The binder covers a surface made of a helix and a neighboring beta strand on an Lrp/AsnC family transcriptional regulator from Thalassospira. The strand offers backbone groups for pairing, while the helix presents both nonpolar and acidic side chains.

Target sequence: MIVKTVAVVDPALVGRPLKAVINLEFHRHGNQYRQDFITKTRQLAAVRQCYIVTGEVTGVLILHMQDMAEYTALCETLFDADENIVWYRTYIVTETLKDEAVIGV

Starting minibinder, 84 residues: SKAIEKIAKELKKYKGLNPFKNITREQLTELLTKAVKVALKNNMGIGWQRSRYYDEEDGEYKIRLSSMWVEDDGELYDMLKEIQ

Structure prediction before any mutation:
Amino acid sequence: MIVKTVAVVDPALVGRPLKAVINLEFHRHGNQYRQDFITKTRQLAAVRQCYIVTGEVTGVLILHMQDMAEYTALCETLFDADENIVWYRTYIVTETLKDEAVIGV
Amino acid sequence: SKAIEKIAKELKKYKGLNPFKNITREQLTELLTKAVKVALKNNMGIGWQRSRYYDEEDGEYKIRLSSMWVEDDGELYDMLKEIQ
């Protein structure tokens, strides 16, 4: 049963060709220490996915951005300003091999 | 490799900049934009890390570019440290 059909659009074709993977570490763990971060990630269109994961890396984000200026501005607002973030590591995506937003039925 | 040398050459144009201490957002944008362009033109991966540290001289926590790599390791980062 299909309730709704949506279009999945290539970010490069709509002016967001810069894709990056962010790994980061939070100093303090638990949602009570990440509320501002969570709110900001939900408000920023460039943040396409954000996960809390196990291990030494505690957060993983997928970003779709217009250019490096958007990237550095985002970093200042989302990461640099958050004292609970110890470090963040950026990997520029060179090739997307699979990216499915719709669950197959 | 030849791509690493090209990226290092572009970064050396920023003589007097210390990406580990005294870089503005606009300067960081320009540096990263050029590094990414070179890496992508050569089909090489590129990445970096920014880390929070305590600056003893200013008595406060700051953010610095603490590593940068192309494809394989931190060679580019080490070259930048030696140029300062």

The binder's first strand pairs with the target's strand from Val86 to Ile92, and its second helix lies against target Met68, Thr72 and Glu76. Every structure here is predicted, and every effect comes from comparing computed interface scores, not from measurement. Each mutant makes its swaps in the best binder so far, the incumbent, and they carry forward only if the mutant replaces it.

The first mutant combines W48V, R50W and I63N. Binder Trp48 lies against target Met68, Tyr71, Thr90 and Ile92, Arg50 forms a salt bridge with target Asp80, and Ile63 touches that same aspartate. Predicted affinity falls sharply. The backbone hydrogen bonds survive, but Val48 loses the ring's packing and Trp50 cannot make the salt bridge. Either loss could contribute, and strand pairing alone seems insufficient.

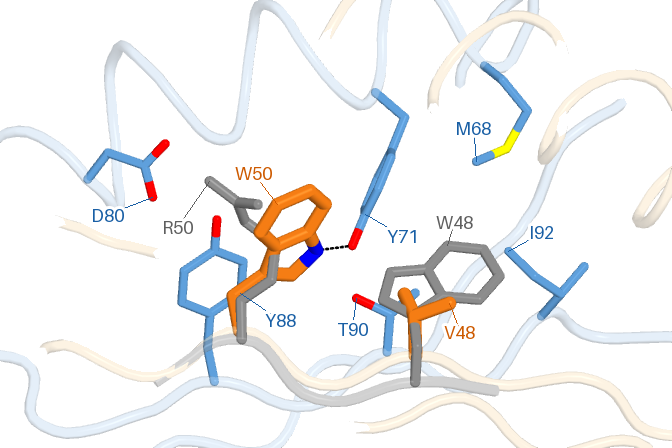
W48V and R50W, with old side chains in gray, new ones in orange, and target residues including Tyr71, Asp80 and Tyr88 in blue. Dashes in these pictures mark polar contacts in a single prediction; the text goes by what most predictions agree on, which may be fewer bonds.

Next come L32A, Q49W and I63L. Binder Leu32 touches target Met68 and Tyr71, Gln49 rests on target Trp87 and hydrogen-bonds to Arg89, and Ile63 meets target Asp80. Predicted binding is much weaker. Ala32 hardly reaches Met68, Trp49 keeps the packing without the hydrogen bond, and Leu63 still meets Asp80. Lost nonpolar and polar contacts may share the blame.

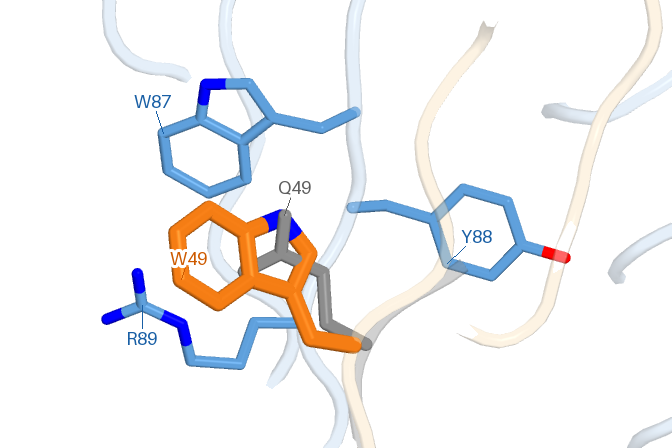
Q49W beside target Trp87, Tyr88 and Arg89.

W69Y alters a tryptophan on the binder's second strand that leans on target Arg89 and Tyr91. The score is essentially unchanged. The smaller tyrosine retains only Arg89, suggesting that the contact from here to Tyr91 is worth little.

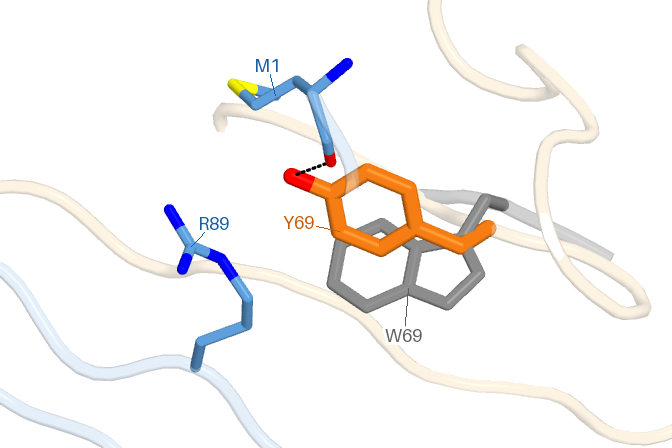
W69Y near target Met1 and Arg89, with the old binder laid onto the new pose.

S51M lengthens a binder strand residue that only grazes target Val86 and Trp87. Predicted affinity holds level. Methionine does settle against Trp87, so an added contact need not bring an added benefit.

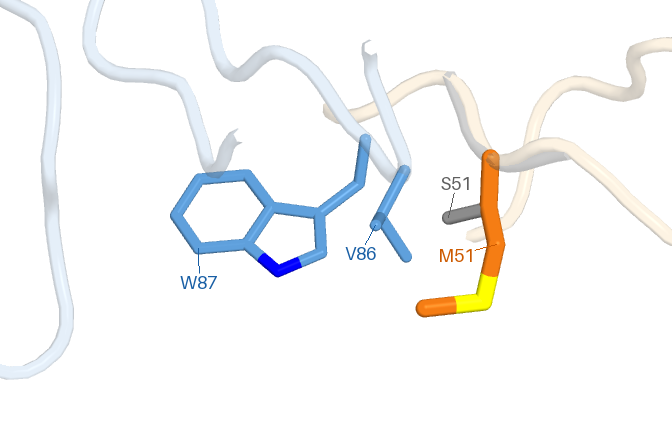
S51M beside target Val86 and Trp87.

L40F replaces a leucine of the binder's helix that touches target Thr94. The swap is computed to be neutral. Phenylalanine reaches target Ile92 as well as Thr94, so there seems to be room for a ring but little reward for one.

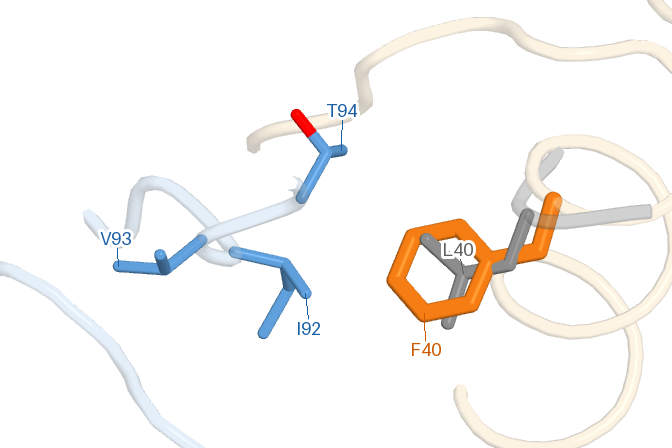
L40F with target Ile92, Val93 and Thr94.

Consider L28I, Q49F and I63S together. Binder Leu28 rests on target Thr72, Gln49 hydrogen-bonds to target Arg89, and Ile63 contacts target Asp80. This mutant is predicted to impair binding greatly. Ile28 has no consistent partner, Phe49 lies on target Trp87 and Arg89 without the hydrogen bond, and Ser63 gains one to Asp80. An aromatic residue at 49 is again a suspect, though its effect is not isolated.

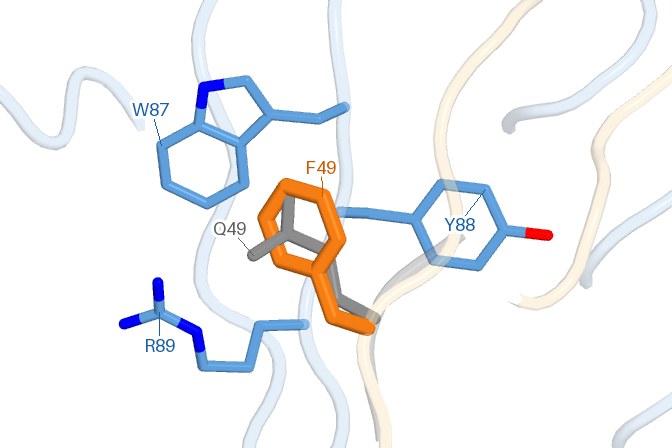
Q49F against target Trp87, Tyr88 and Arg89.

T29N changes a binder threonine that touches target Met68 and Ala69 and hydrogen-bonds to Thr72. Predicted binding stays about the same. Asn29 simply rests against Thr72, which binder Arg25 and Leu28 no longer touch, while binder Thr33 picks up Met68. These helix contacts can apparently be rearranged at little cost.

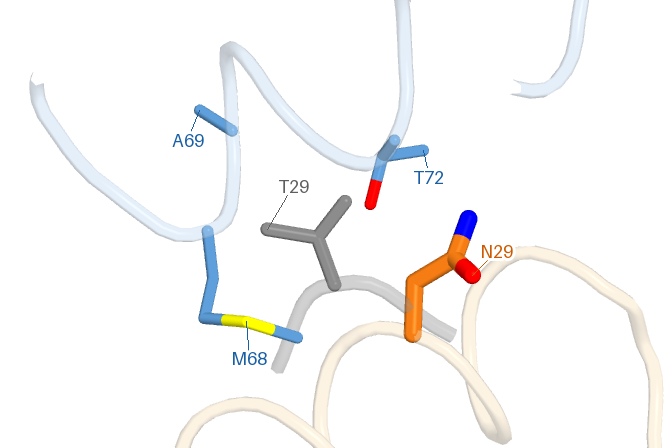
T29N near target Met68, Ala69 and Thr72.

Another mutant carries L28N, G45I and Q49W. Binder Leu28 contacts target Thr72, Gly45 skims target Thr94, and Gln49 engages target Trp87 and Arg89. The result is far inferior by the score. Neither Asn28 nor Ile45 holds a contact, and Trp49 packs without hydrogen-bonding. Every mutant with an aromatic residue at 49 has so far fared badly, hinting that a bulky ring is a poor substitute for the amide.

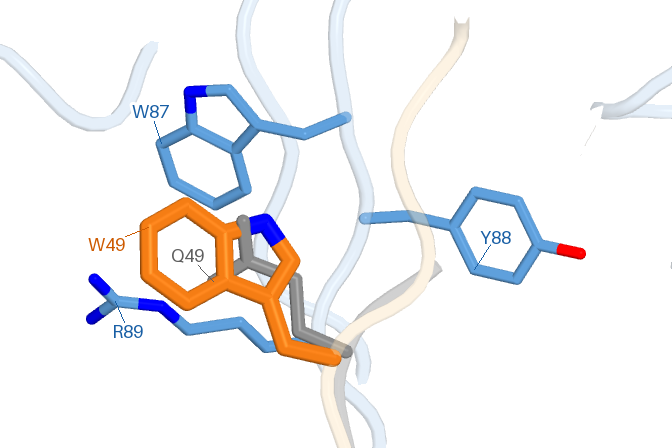
Q49W alongside target Trp87, Tyr88 and Arg89.

Now take T29Q, T33F and R50A. Binder Thr29 hydrogen-bonds to target Thr72, Thr33 brushes target Met68, and Arg50 engages target Asp80 and Tyr88. The combination is computed to be unfavorable. Gln29 touches Thr72 and Phe33 covers Met68, but Ala50 gives up the salt bridge and the side-chain hydrogen bond to Tyr88. Since position 29 has already tolerated a similar swap, the missing arginine is the likelier cause, although Phe33 cannot be excluded.

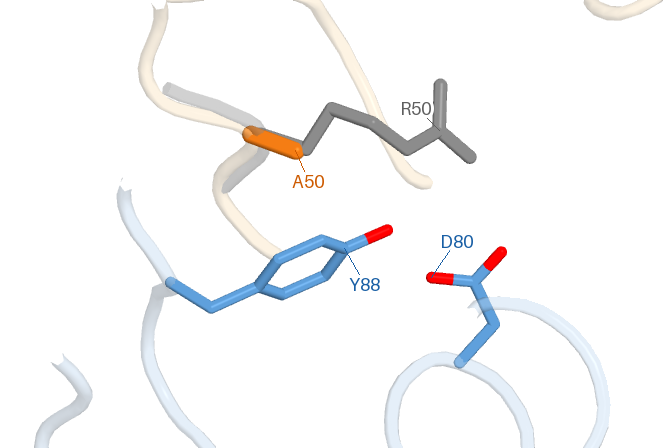
R50A with target Asp80 and Tyr88.

W48Y, Q49E and R50L rewrite the middle of the binder's first strand, where Trp48 spans target Met68, Tyr71, Thr90 and Ile92, Gln49 bonds to target Arg89, and Arg50 pairs with target Asp80. Predicted affinity falls. Tyr48 keeps a hydrogen bond to Tyr71 but loses Met68 and Ile92. Glu49 gains a salt bridge to Arg89, Leu50 forfeits the one to Asp80, and binder Arg25 switches from target Glu76 to Asp80. The new charge pairs apparently do not cover the losses.

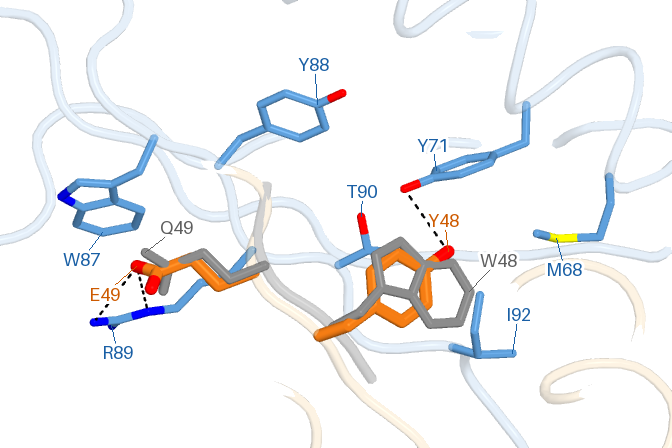
W48Y and Q49E among target residues including Tyr71, Trp87, Arg89 and Thr90.

T33S trims a binder threonine that scarcely reaches target Met68. The score hardly moves. Ser33 now contacts Met68 while binder Val36 loses it, plausibly an even trade.

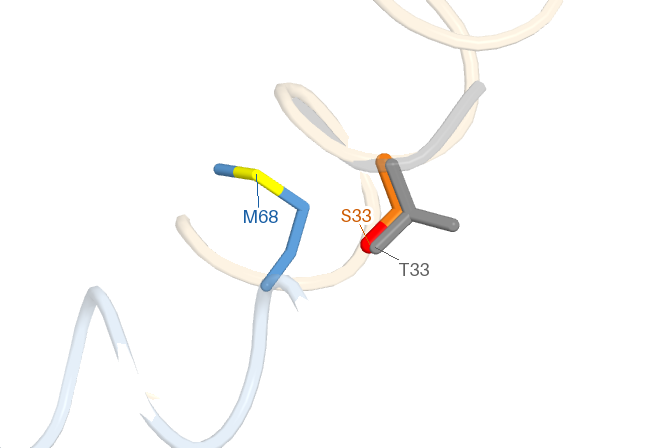
T33S beside target Met68.

L28F, L32S and I46L alter three nonpolar binder residues. Leu28 touches target Thr72, Leu32 touches target Met68 and Tyr71, and Ile46 lies against target Ile92. Predicted affinity is about unchanged. Phe28 only skims Met68 and Tyr71, Ser32 keeps Met68, and Leu46 retains just its backbone hydrogen bond to Ile92. Neither original leucine looks essential, which shifts suspicion in the earlier mutants toward their companion swaps, including those at 49.

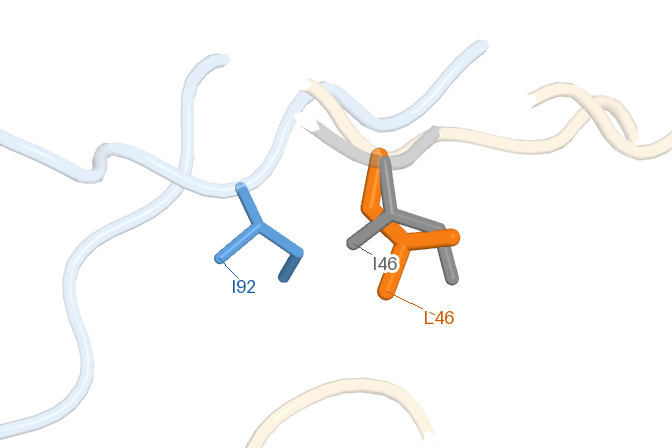
I46L next to target Ile92.

I46M on its own replaces the binder isoleucine that meets target Ile92 through both side chain and backbone. It is computed to make no real difference. Methionine, like leucine, preserves only the backbone bond, so side-chain packing here seems dispensable.

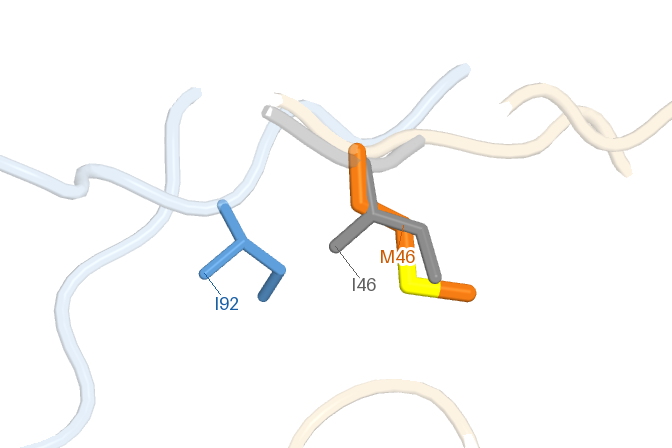
I46M next to target Ile92.

W48F exchanges the binder tryptophan that sits among target Met68, Tyr71, Thr90 and Ile92 and hydrogen-bonds to Tyr71. The swap is predicted to improve binding, and this mutant becomes the incumbent. Phenylalanine keeps those packing partners and the backbone bond to Thr90, but loses the bond to Tyr71. Covering this largely nonpolar patch, which valine and tyrosine do less fully, seems to matter more than that hydrogen bond. The contacts do not explain why phenylalanine beats tryptophan.

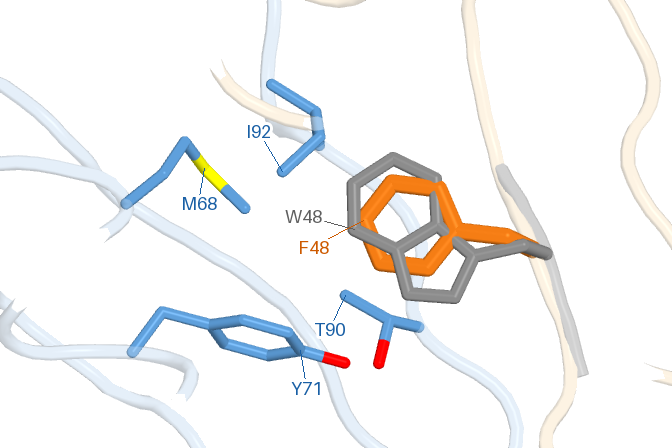
W48F among target Met68, Tyr71, Thr90 and Ile92.

With Phe48 in place, the next mutant adds R25I, L32M and L40N. Binder Arg25 lies along target Thr72 and Ala73 and forms a salt bridge with Glu76, Leu32 touches target Met68 and Tyr71, and Leu40 now meets target Ile92. Predicted binding is far weaker. Ile25 touches Thr72 and Glu76 but offers no charge, Met32 keeps only Met68, and Asn40 nearly loses Ile92. Since positions 32 and 40 have tolerated other swaps, the lost salt bridge is a reasonable suspect, though a polar residue at 40 may also cost something.

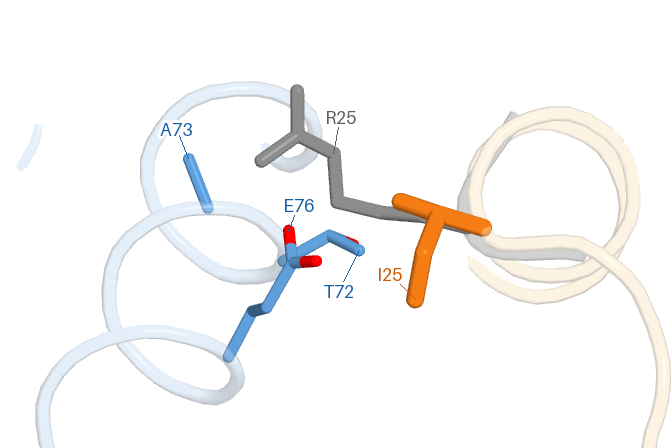
R25I facing target Thr72, Ala73 and Glu76.

T33S, G47Y and Q49G are made on the same incumbent. Binder Thr33 contacts target Met68, Gly47 grazes target Thr90 and Tyr91, and Gln49 engages target Trp87 and Arg89. By the score, the mutant is about level with the incumbent. Ser33 keeps Met68, and Tyr47 lies on Arg89 and Tyr91, which binder Trp69 relinquishes. Gly49 makes almost no contact. A gain at 47 may offset a loss at 49, or both may be small.

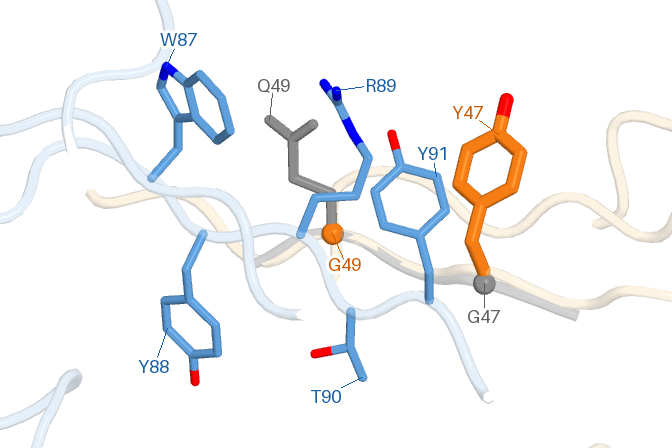
Q49G and G47Y along the target strand from Trp87 to Tyr91.

Now combine G47Y, F48W and M68L. Binder Gly47 has little contact with target Thr90 and Tyr91, and Phe48 covers target Met68, Tyr71, Thr90 and Ile92. The binder's own Met68, on its second strand, has no lasting target contact. Predicted affinity rises, and this mutant becomes the incumbent. Tyr47 again takes over target Arg89 and Tyr91 from binder Trp69, Trp48 restores the hydrogen bond to Tyr71, and Leu68 finds no regular partner. Tyrosine packing with Gln49 still present is a plausible source of the gain, but no mutant isolates it.

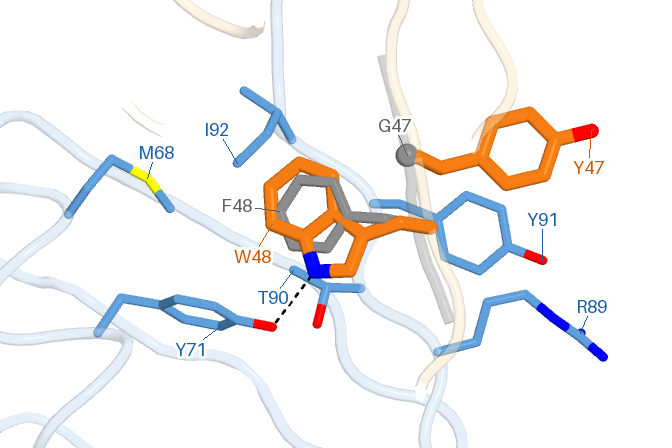
F48W and G47Y with target residues including Tyr71, Arg89, Tyr91 and Ile92.

This mutant is the best overall, far superior to the starting design by the score, and its interface is predicted with confidence. Because position 48 has returned to tryptophan, it differs from the start only by G47Y and M68L.

Final sequence: SKAIEKIAKELKKYKGLNPFKNITREQLTELLTKAVKVALKNNMGIYWQRSRYYDEEDGEYKIRLSSLWVEDDGELYDMLKEIQ

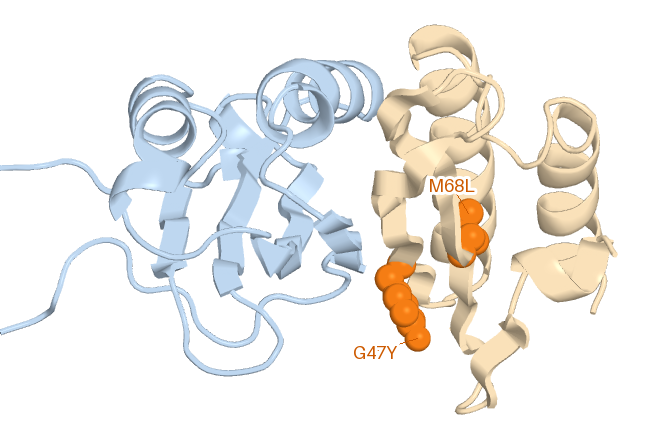
The final complex, with the target pale blue, the binder pale orange, and the side chains changed by G47Y and M68L as orange spheres.

Against this target, the predictions favor a binder strand whose positions 46, 48, 50 and 52 pair through the backbone with target Ile92, Thr90, Tyr88 and Val86. Binder position 48 does best with phenylalanine or tryptophan, covering the patch around target Met68 and Tyr71. Arginines at 25 and 50 suit the acidic target residues Glu76 and Asp80, while binder Arg52, never varied, hydrogen-bonds to the target backbone where the helix gives way to a loop. The best design also lays Tyr47 across target Arg89 and Tyr91, with Gln49 bonding to that arginine. Binder positions 29, 33, 46, 51 and 69 appear to allow some choice.

The predictions argue against a small side chain at 48, uncharged replacements at 25 or 50, and aromatic residues at 49, and every mutant that replaces binder Ile63 also scores poorly. These cautions all come from combined swaps, so they are inferences. The favored design keeps the paired strand, its central ring and the charge partners, and adds packing around them.